Scientist: The target is (R,R)-butanediol dehydrogenase from Staphylococcus aureus: MTNNKVALVTGGAQGIGFKIAERLVEDGFKVAVVDFNEEGAKAAALKLSSDGTKAIAIKADVSNRDDVFNAVRQTASAIWRFPCHG

The starting nanobody is: EVQLLESGGGLVQAGDSLRLSCAASGRLDNTLQMGWFRQAPGKEREFVAAIYWIGGSTYYADSVKGRFTISRDNAKNTVYLQMNSLKPEDTAIYYCAARERRIYGGVTILNDADYWGQGTQVTVSS

Predicted structure:
């Protein structure tokens, strides 16, 4: 795979959000699970990727636009600065 | 849709300065960030600098930090790359790029870049 595809899923620790995150990983995305519940997000990321290569957890207050925006910015910057070479 | 048009490239000597411009037009209300990439002959395209559309914070590749400055003219939807202390290894085609916020409910998709300019050649002779 030569393209890096990245998605952030707010509320991705459980429920419909988790199912969306799971499908994105199956489709070849690297996924950031964004949730207020840090422990829940970490547990979800491990379920999605036991070796940590396809999913990460980000704690953010998903009702706070600044928190969500910061998570998006951190991820966007990493993709451009540190491209994955395959 | 966004269109990007670079200008300002040219032939300069090592140590000189050059300023690139990227004029952006179209629908800019969903823009997350704009930036510059470059590609030297026989090499892969590499990141140079970026500026976030909201807030205006900036970010640089280590190879250009301290020498290059990215900025934005709020009135003209134009992004600039000020390149100082140019070196022969800065010789490349420089591309302007834009990334949109691709938000679908609770999902944000972050691809490499959504729009690219045609590129402008910068050649630095020793």
């Amino acid at each position: 795979m030569t393209n890096n595809k990245v998605a952030l899923v707010t509320g991705g620790a459980q429920g419909i959000g988790f199912k969306i995150a799971e499908r994105l990983v199956e489709d070849g995305f690297k996924v950031a699970v964004v949730d207020f519940n840090e422990e829940g997000a970490k547990a979800a990321a491990l379920k999605l990727s036991s070796d940590g290569t396809k999913a990460i957890a980000i704690k953010a207050d998903v009702s706070n636009r600044d928190d969500v925006f910061n998570a998006v910015r951190q991820t966007a910057s990493a993709i451009w600065r540190f491209p994955c070479h395959g | 849709e966004v269109q990007l048009l670079e200008s300002g490239g040219g032939l300069v000597q090592a140590g000189d300065s050059l300023r690139l411009s990227c004029a952006a037009s179209g629908r800019l209300d969903n823009t997350l960030q704009m930036g510059w990439f470059r590609q030297a002959p026989g090499k892969e395209r590499e990141f140079v600098a970026a500026i976030y559309w909201i807030g205006g914070s900036t970010y640089y590749a280590d190879s250009v930090k301290g020498r290059f400055t990215i900025s934005r003219d709020n009135a003209k939807n134009t992004v600039y790359l000020q390149m100082n202390s140019l070196k022969p290894e800065d010789t490349a085609i420089y591309y302007c790029a834009a990334r949109e916020r691709r938000i679908y409910g609770g999902v944000t998709i972050l691809n490499d870049a959504d729009y690219w300019g045609q590129g402008t050649q910068v050649t630095v002779s020793s």

All structures and outcomes here are computed predictions, with no binding measurements behind them.

The first mutation is glycine 106 to serine in the binder's CDR3, where the backbone hydrogen-bonds to target Thr10. Is that good or bad news for binding?

Colleague: Bad news: predicted binding suffers, so the starting design remains the parent sequence. The variant has no reliable bound arrangement, leaving no contacts to explain the loss.

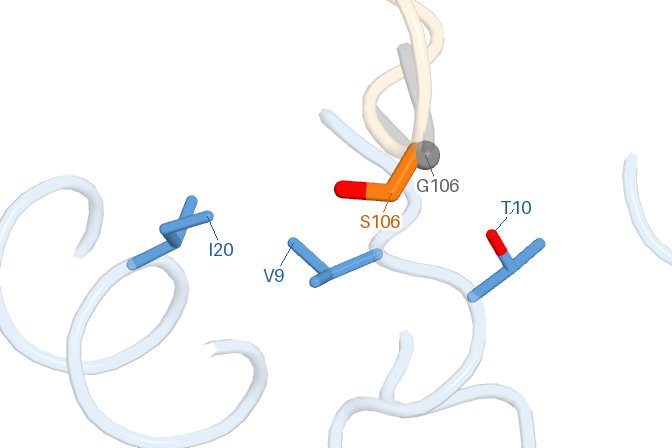
Glycine 106 to serine, with the old residue gray, the new one orange, and target Val9, Thr10 and Ile20 blue. Here and below, any dashes link polar atoms that lie close in one sampled model; the discussion ignores those that don't recur across predictions.

Scientist: Binder Ile54, in CDR2, has no consistent contact with the target. What is the net effect of isoleucine 54 to tryptophan?

Colleague: A large net loss in predicted binding. The nanobody's placement becomes uncertain, perhaps because the bulky indole ring cannot fit beside the target.

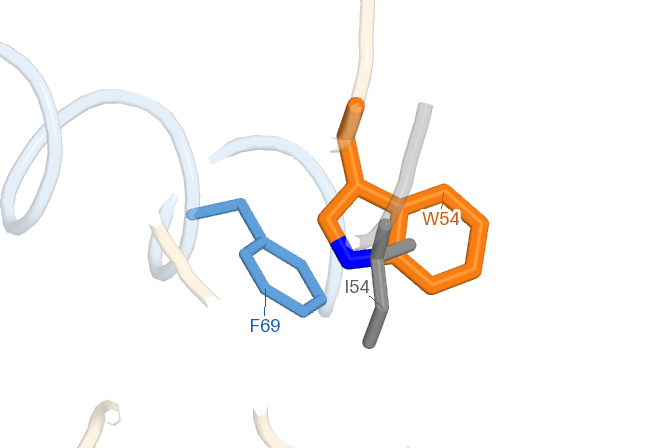
Isoleucine 54 to tryptophan, with target Phe69.

Scientist: In CDR1, binder Gln33 rests against target Trp80. How does glutamine 33 to leucine alter the interaction?

Colleague: The modelled interaction is diminished, and no dependable docking emerges. Leucine would seem a natural neighbor for tryptophan, but this site may need glutamine's polar amide or its slimmer shape.

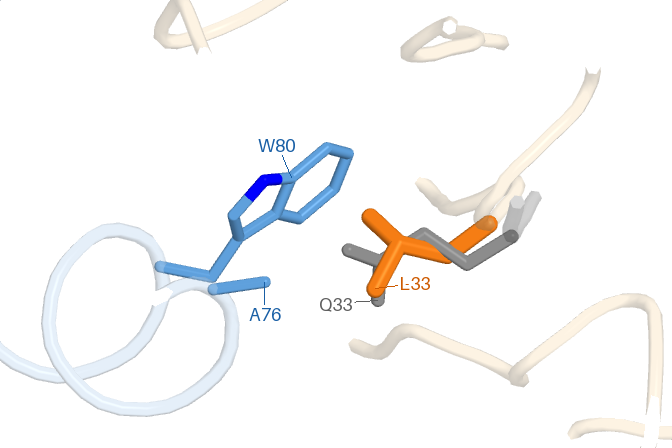
Glutamine 33 to leucine, with target Ala76 and Trp80.

Scientist: Binder Tyr52, in CDR2, lies against target Arg73 and hydrogen-bonds to its backbone and to target Ser77. True or false: tyrosine 52 to phenylalanine weakens binding.

Colleague: False; it is predicted to bind more tightly, and becomes the parent sequence. Both hydrogen bonds go with the hydroxyl, and the ring now touches Arg73 and Ala76 on the target helix. That patch apparently prefers a nonpolar face to a hydroxyl that must shed water.

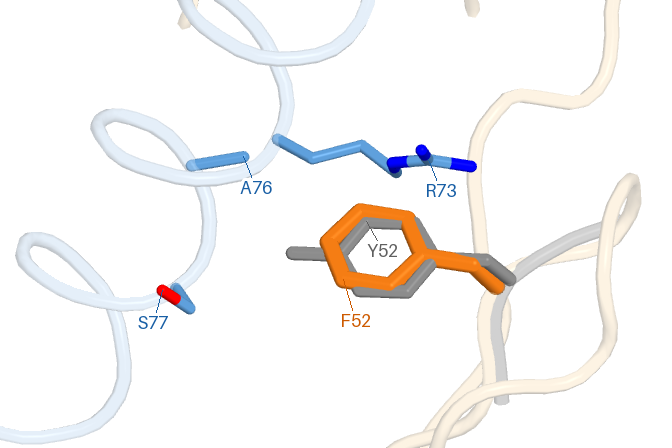
Tyrosine 52 to phenylalanine, with target Arg73, Ala76 and Ser77.

Scientist: Also in CDR2, binder Tyr59 covers target Ser77, Trp80 and Arg81. Does binding rise after tyrosine 59 to histidine?

Colleague: No, it is expected to fall. Histidine still touches Ser77 and adds a hydrogen bond to it, but loses Trp80 and Arg81. The new bond probably cannot replace the larger ring's packing.

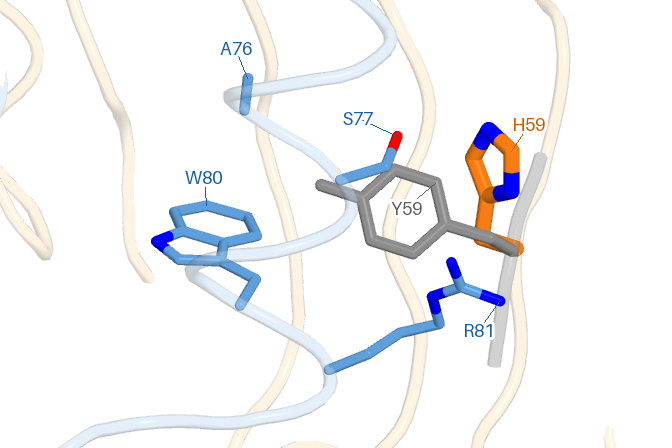
Tyrosine 59 to histidine, with target Ser77, Trp80 and Arg81.

Scientist: Binder Thr108, in CDR3, pairs backbones with target Leu8 and touches target Val72. Is threonine 108 to glutamine good or bad news?

Colleague: Bad news: computed binding suffers greatly, with no convincing complex. Threonine's short, branched side chain favors an extended backbone, so it may suit pairing with the target strand better than long, flexible glutamine.

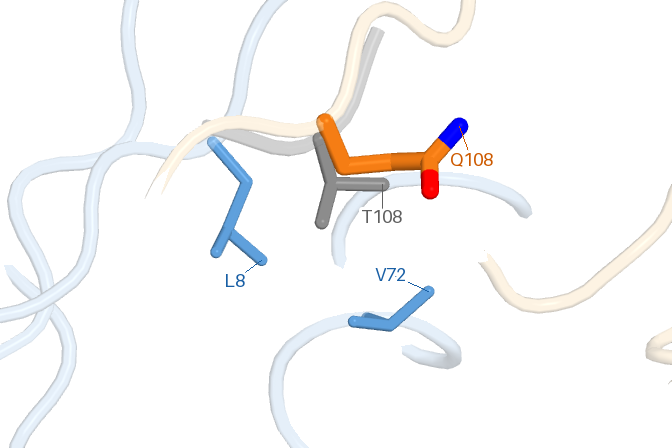
Threonine 108 to glutamine, with target Leu8 and Val72.

Scientist: Binder Phe52 sits against target Arg73 and Ala76. What is the net effect of phenylalanine 52 to glutamine?

Colleague: A large predicted loss, and the binding geometry is left unresolved. A flexible amide is presumably a poor substitute for a flat, nonpolar ring on this helix.

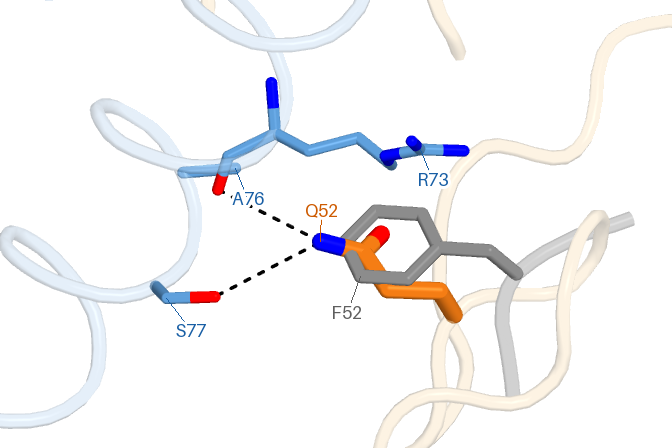
Phenylalanine 52 to glutamine, with target Arg73, Ala76 and Ser77.

Scientist: In CDR3, binder Leu110 pairs backbones with target Val6 and nestles among target Leu8, Thr75, Ala76 and Ile79. How does leucine 110 to histidine alter the interaction?

Colleague: It is sharply diminished in the prediction, which cannot place the nanobody reliably. A polar ring likely fits badly in this mostly hydrophobic pocket between strand and helix.

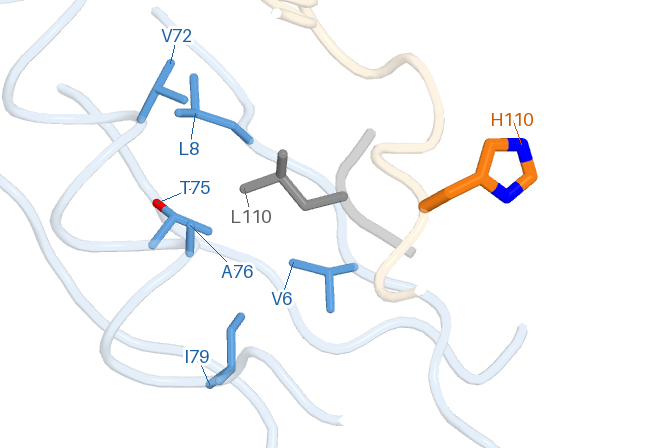
Leucine 110 to histidine, with target Val6, Leu8, Thr75, Ala76 and Ile79.

Scientist: Binder Gly106 still bonds to target Thr10 through its backbone. True or false: with Phe52 now in the binder, glycine 106 to serine weakens binding.

Colleague: False; predicted binding is tighter, and serine joins the parent sequence. The Thr10 bonds persist. Binder Arg99 gains contact with target Ile79 and binder Val107 with target Leu24, while binder Thr108 leaves target Val72. The same mutation hurt earlier, so Phe52 may seat the nanobody in a way that lets a less flexible loop help.

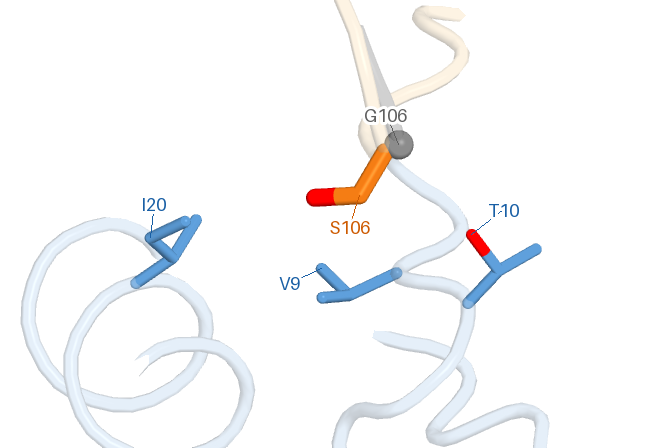
Glycine 106 to serine, with target Val9, Thr10 and Ile20.

Scientist: Binder Arg99, in CDR3, touches target Ala76, Ile79 and Trp80 and hydrogen-bonds to the Ala76 backbone. Does binding rise after arginine 99 to methionine?

Colleague: Yes, modelled binding rises greatly, and this becomes the parent sequence. Methionine keeps all three neighbors, probably without the cost of burying a charge, and binder Gln33 takes over the bond to Ala76. Binder Ala97 gains contact with Trp80 as binder Tyr59 loses it, and binder Leu110 reaches target Val72.

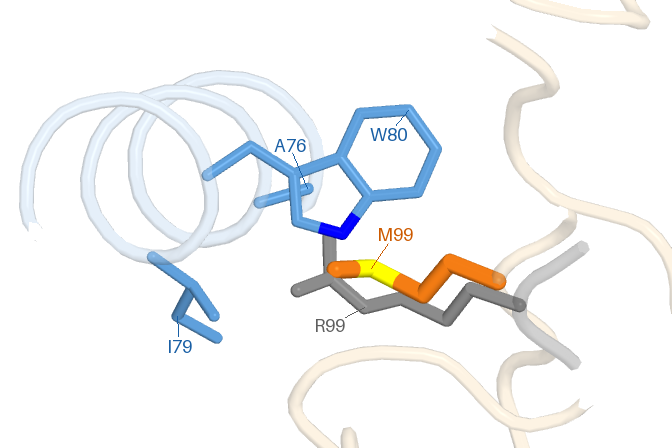
Arginine 99 to methionine, with target Ala76, Ile79 and Trp80.

Scientist: Binder Phe52 still leans on target Arg73 and Ala76. Is phenylalanine 52 to aspartate good or bad news?

Colleague: Bad news: predicted binding suffers heavily. Aspartate forms a salt bridge with Arg73, but the ring's packing disappears, as does binder Gln33's bond to Ala76. Pairing charges seems to be worth less here than covering the helix.

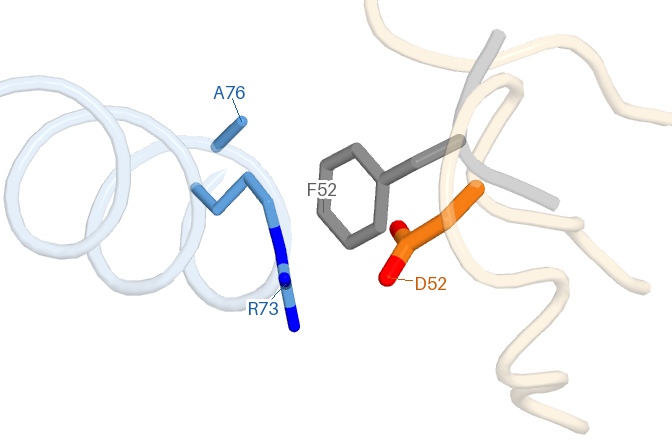
Phenylalanine 52 to aspartate, with target Arg73 and Ala76.

Scientist: Binder Ser106 holds target Thr10 through backbone hydrogen bonds. What is the net effect of serine 106 to asparagine?

Colleague: Essentially no net effect is predicted, so serine stays. Asparagine keeps those bonds and adds one to the Thr10 backbone, which may merely replace a bond to water.

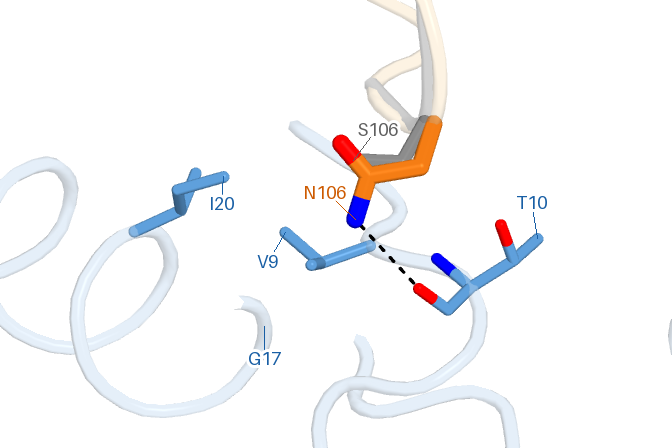
Serine 106 to asparagine, with target Val9, Thr10, Gly17 and Ile20.

Scientist: Binder Gly35, in CDR1, only grazes target Trp80. How does glycine 35 to isoleucine alter the interaction?

Colleague: The computed interaction is greatly diminished, with no trustworthy bound structure. Glycine's lack of a side chain probably leaves room for Trp80, and isoleucine would occupy that space.

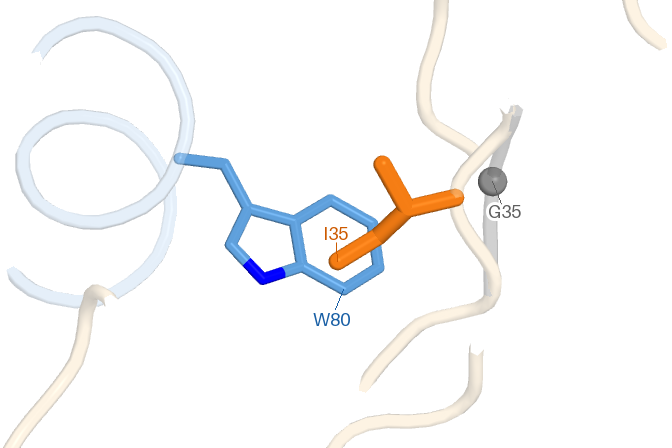
Glycine 35 to isoleucine, overlaid on the earlier design's pose, with target Trp80.

Scientist: Back to binder Phe52, against target Arg73 and Ala76. True or false: the phenylalanine 52 to tryptophan variant binds less tightly than the parent sequence.

Colleague: False; predicted binding is roughly equal, and phenylalanine stays. Tryptophan keeps both contacts and reaches target Ser77, while binder Ile54 loses a contact it has by now made with target Phe69. Either largely nonpolar ring appears to serve.

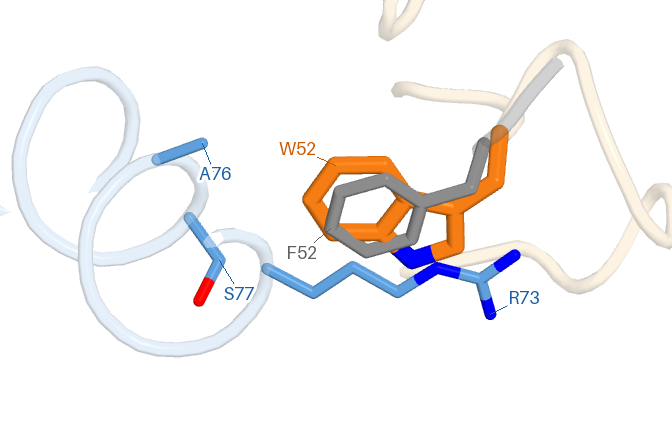
Phenylalanine 52 to tryptophan, with target Arg73, Ala76 and Ser77.

Scientist: Binder Leu32, in CDR1, touches target Val72. Does binding rise after leucine 32 to phenylalanine?

Colleague: No, it falls steeply in the prediction, and the nanobody finds no clear position. The rigid ring may be too large for the gap beside the helix.

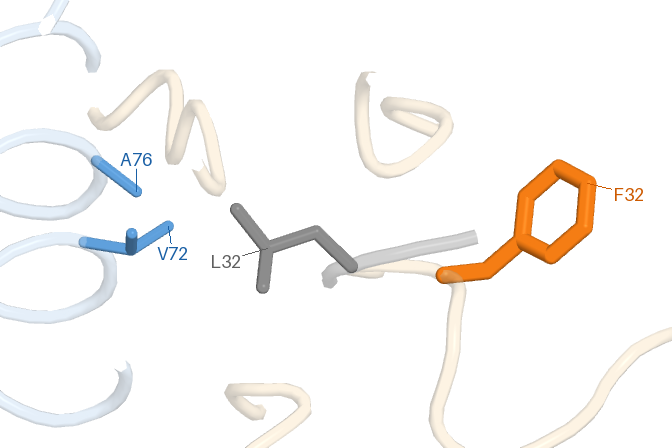
Leucine 32 to phenylalanine, overlaid on the earlier design's pose, with target Val72 and Ala76.

Scientist: In CDR3, binder Val107 meets target Leu24. Is valine 107 to phenylalanine good or bad news?

Colleague: Bad news: binding is expected to suffer greatly. The ring keeps Leu24 and adds target Val9 and Ile20. However, binder Thr108 and Ile109 lose their packing against target Leu8 and Ala7, respectively, and binder Asp112 loses its backbone bond to target Trp80. The extra bulk seems to displace the rest of the loop.

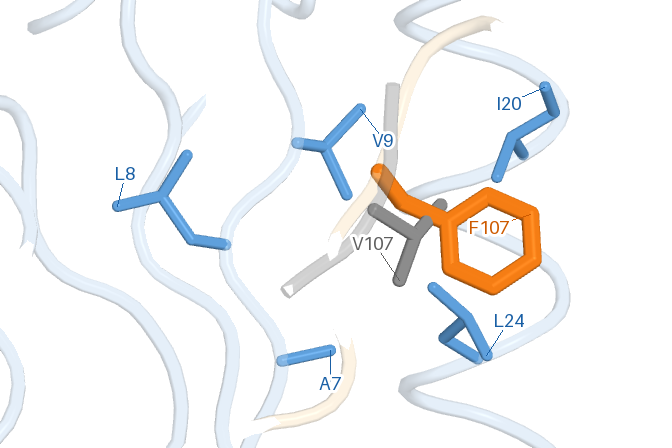
Valine 107 to phenylalanine, with target Ala7, Leu8, Val9, Ile20 and Leu24.

Scientist: Binder Leu110 now fills the space among target Leu8, Val72, Thr75, Ala76 and Ile79. What is the net effect of leucine 110 to alanine?

Colleague: A large net loss in modelled binding. The backbone bond to target Val6 survives, but the pocket contacts vanish, and binder Thr108, Ile109 and Asp112 lose the same contacts as in the previous variant. Together with the histidine result, this suggests that leucine anchors the loop through both size and hydrophobicity.

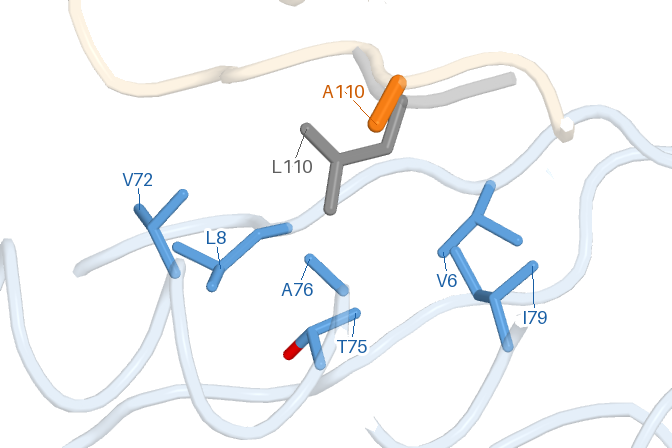
Leucine 110 to alanine, with target Val6, Leu8, Val72, Thr75, Ala76 and Ile79.

Scientist: Binder Ser106 still makes its backbone bonds to target Thr10. How does serine 106 to isoleucine alter the interaction?

Colleague: Predicted binding is about unaltered, so serine stays. Isoleucine keeps the bonds and touches target Val9 and Ile20, but binder Asp112 loses its bond to target Trp80. The gain and loss may cancel.

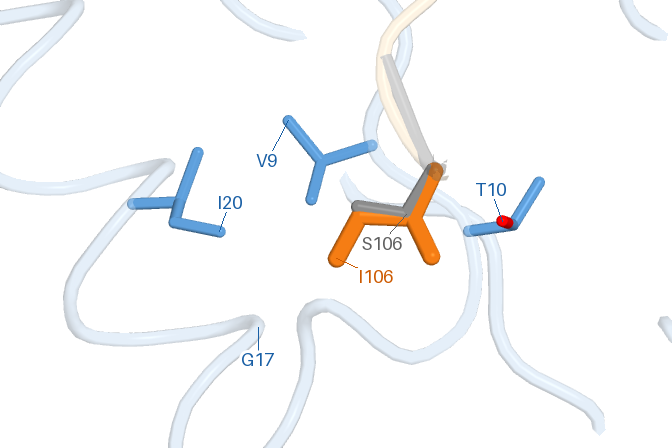
Serine 106 to isoleucine, with target Val9, Thr10, Gly17 and Ile20.

Scientist: Which design comes out best overall?

Colleague: The one combining tyrosine 52 to phenylalanine, glycine 106 to serine and arginine 99 to methionine. It is predicted to bind far better than the start, with a confidently modelled interface.

Its sequence is: EVQLLESGGGLVQAGDSLRLSCAASGRLDNTLQMGWFRQAPGKEREFVAAIFWIGGSTYYADSVKGRFTISRDNAKNTVYLQMNSLKPEDTAIYYCAAMERRIYGSVTILNDADYWGQGTQVTVSS

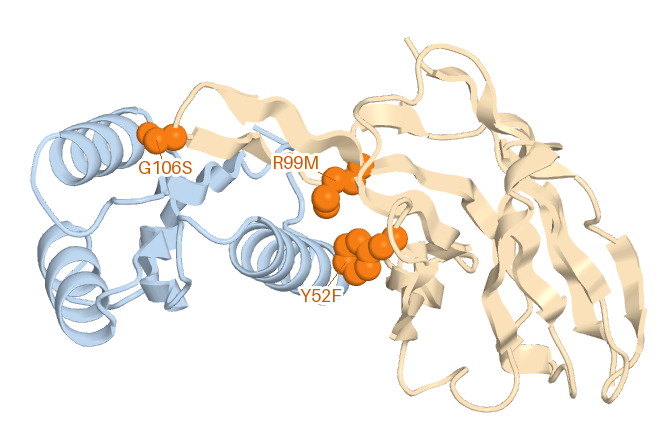
The final complex, with the target pale blue, the binder pale orange and the changed side chains as orange spheres.

Scientist: So what does this target want from a binder?

Colleague: The predictions favor backbone pairing along its strand and nonpolar packing on its helix. Binder positions 106, 108 and 110 pair with target Thr10, Leu8 and Val6. Leucine is favored as the anchor at 110, with compact, branched residues at 107 and 108. In the improved binder, serine, asparagine and isoleucine serve about equally at 106.

Against the helix, they favor phenylalanine or tryptophan at binder position 52, methionine at 99, tyrosine at 59 and glutamine at 33. Target Trp80 sits among binder Gln33, Phe37, Phe47, Ala50, Ala97 and Met99, with Gly35 apparently leaving it room.

They argue against extra bulk at binder positions 32, 35, 54 and 107, a small or polar residue at 110, and trading aromatic packing at 52 or 59 for a hydrogen bond or salt bridge.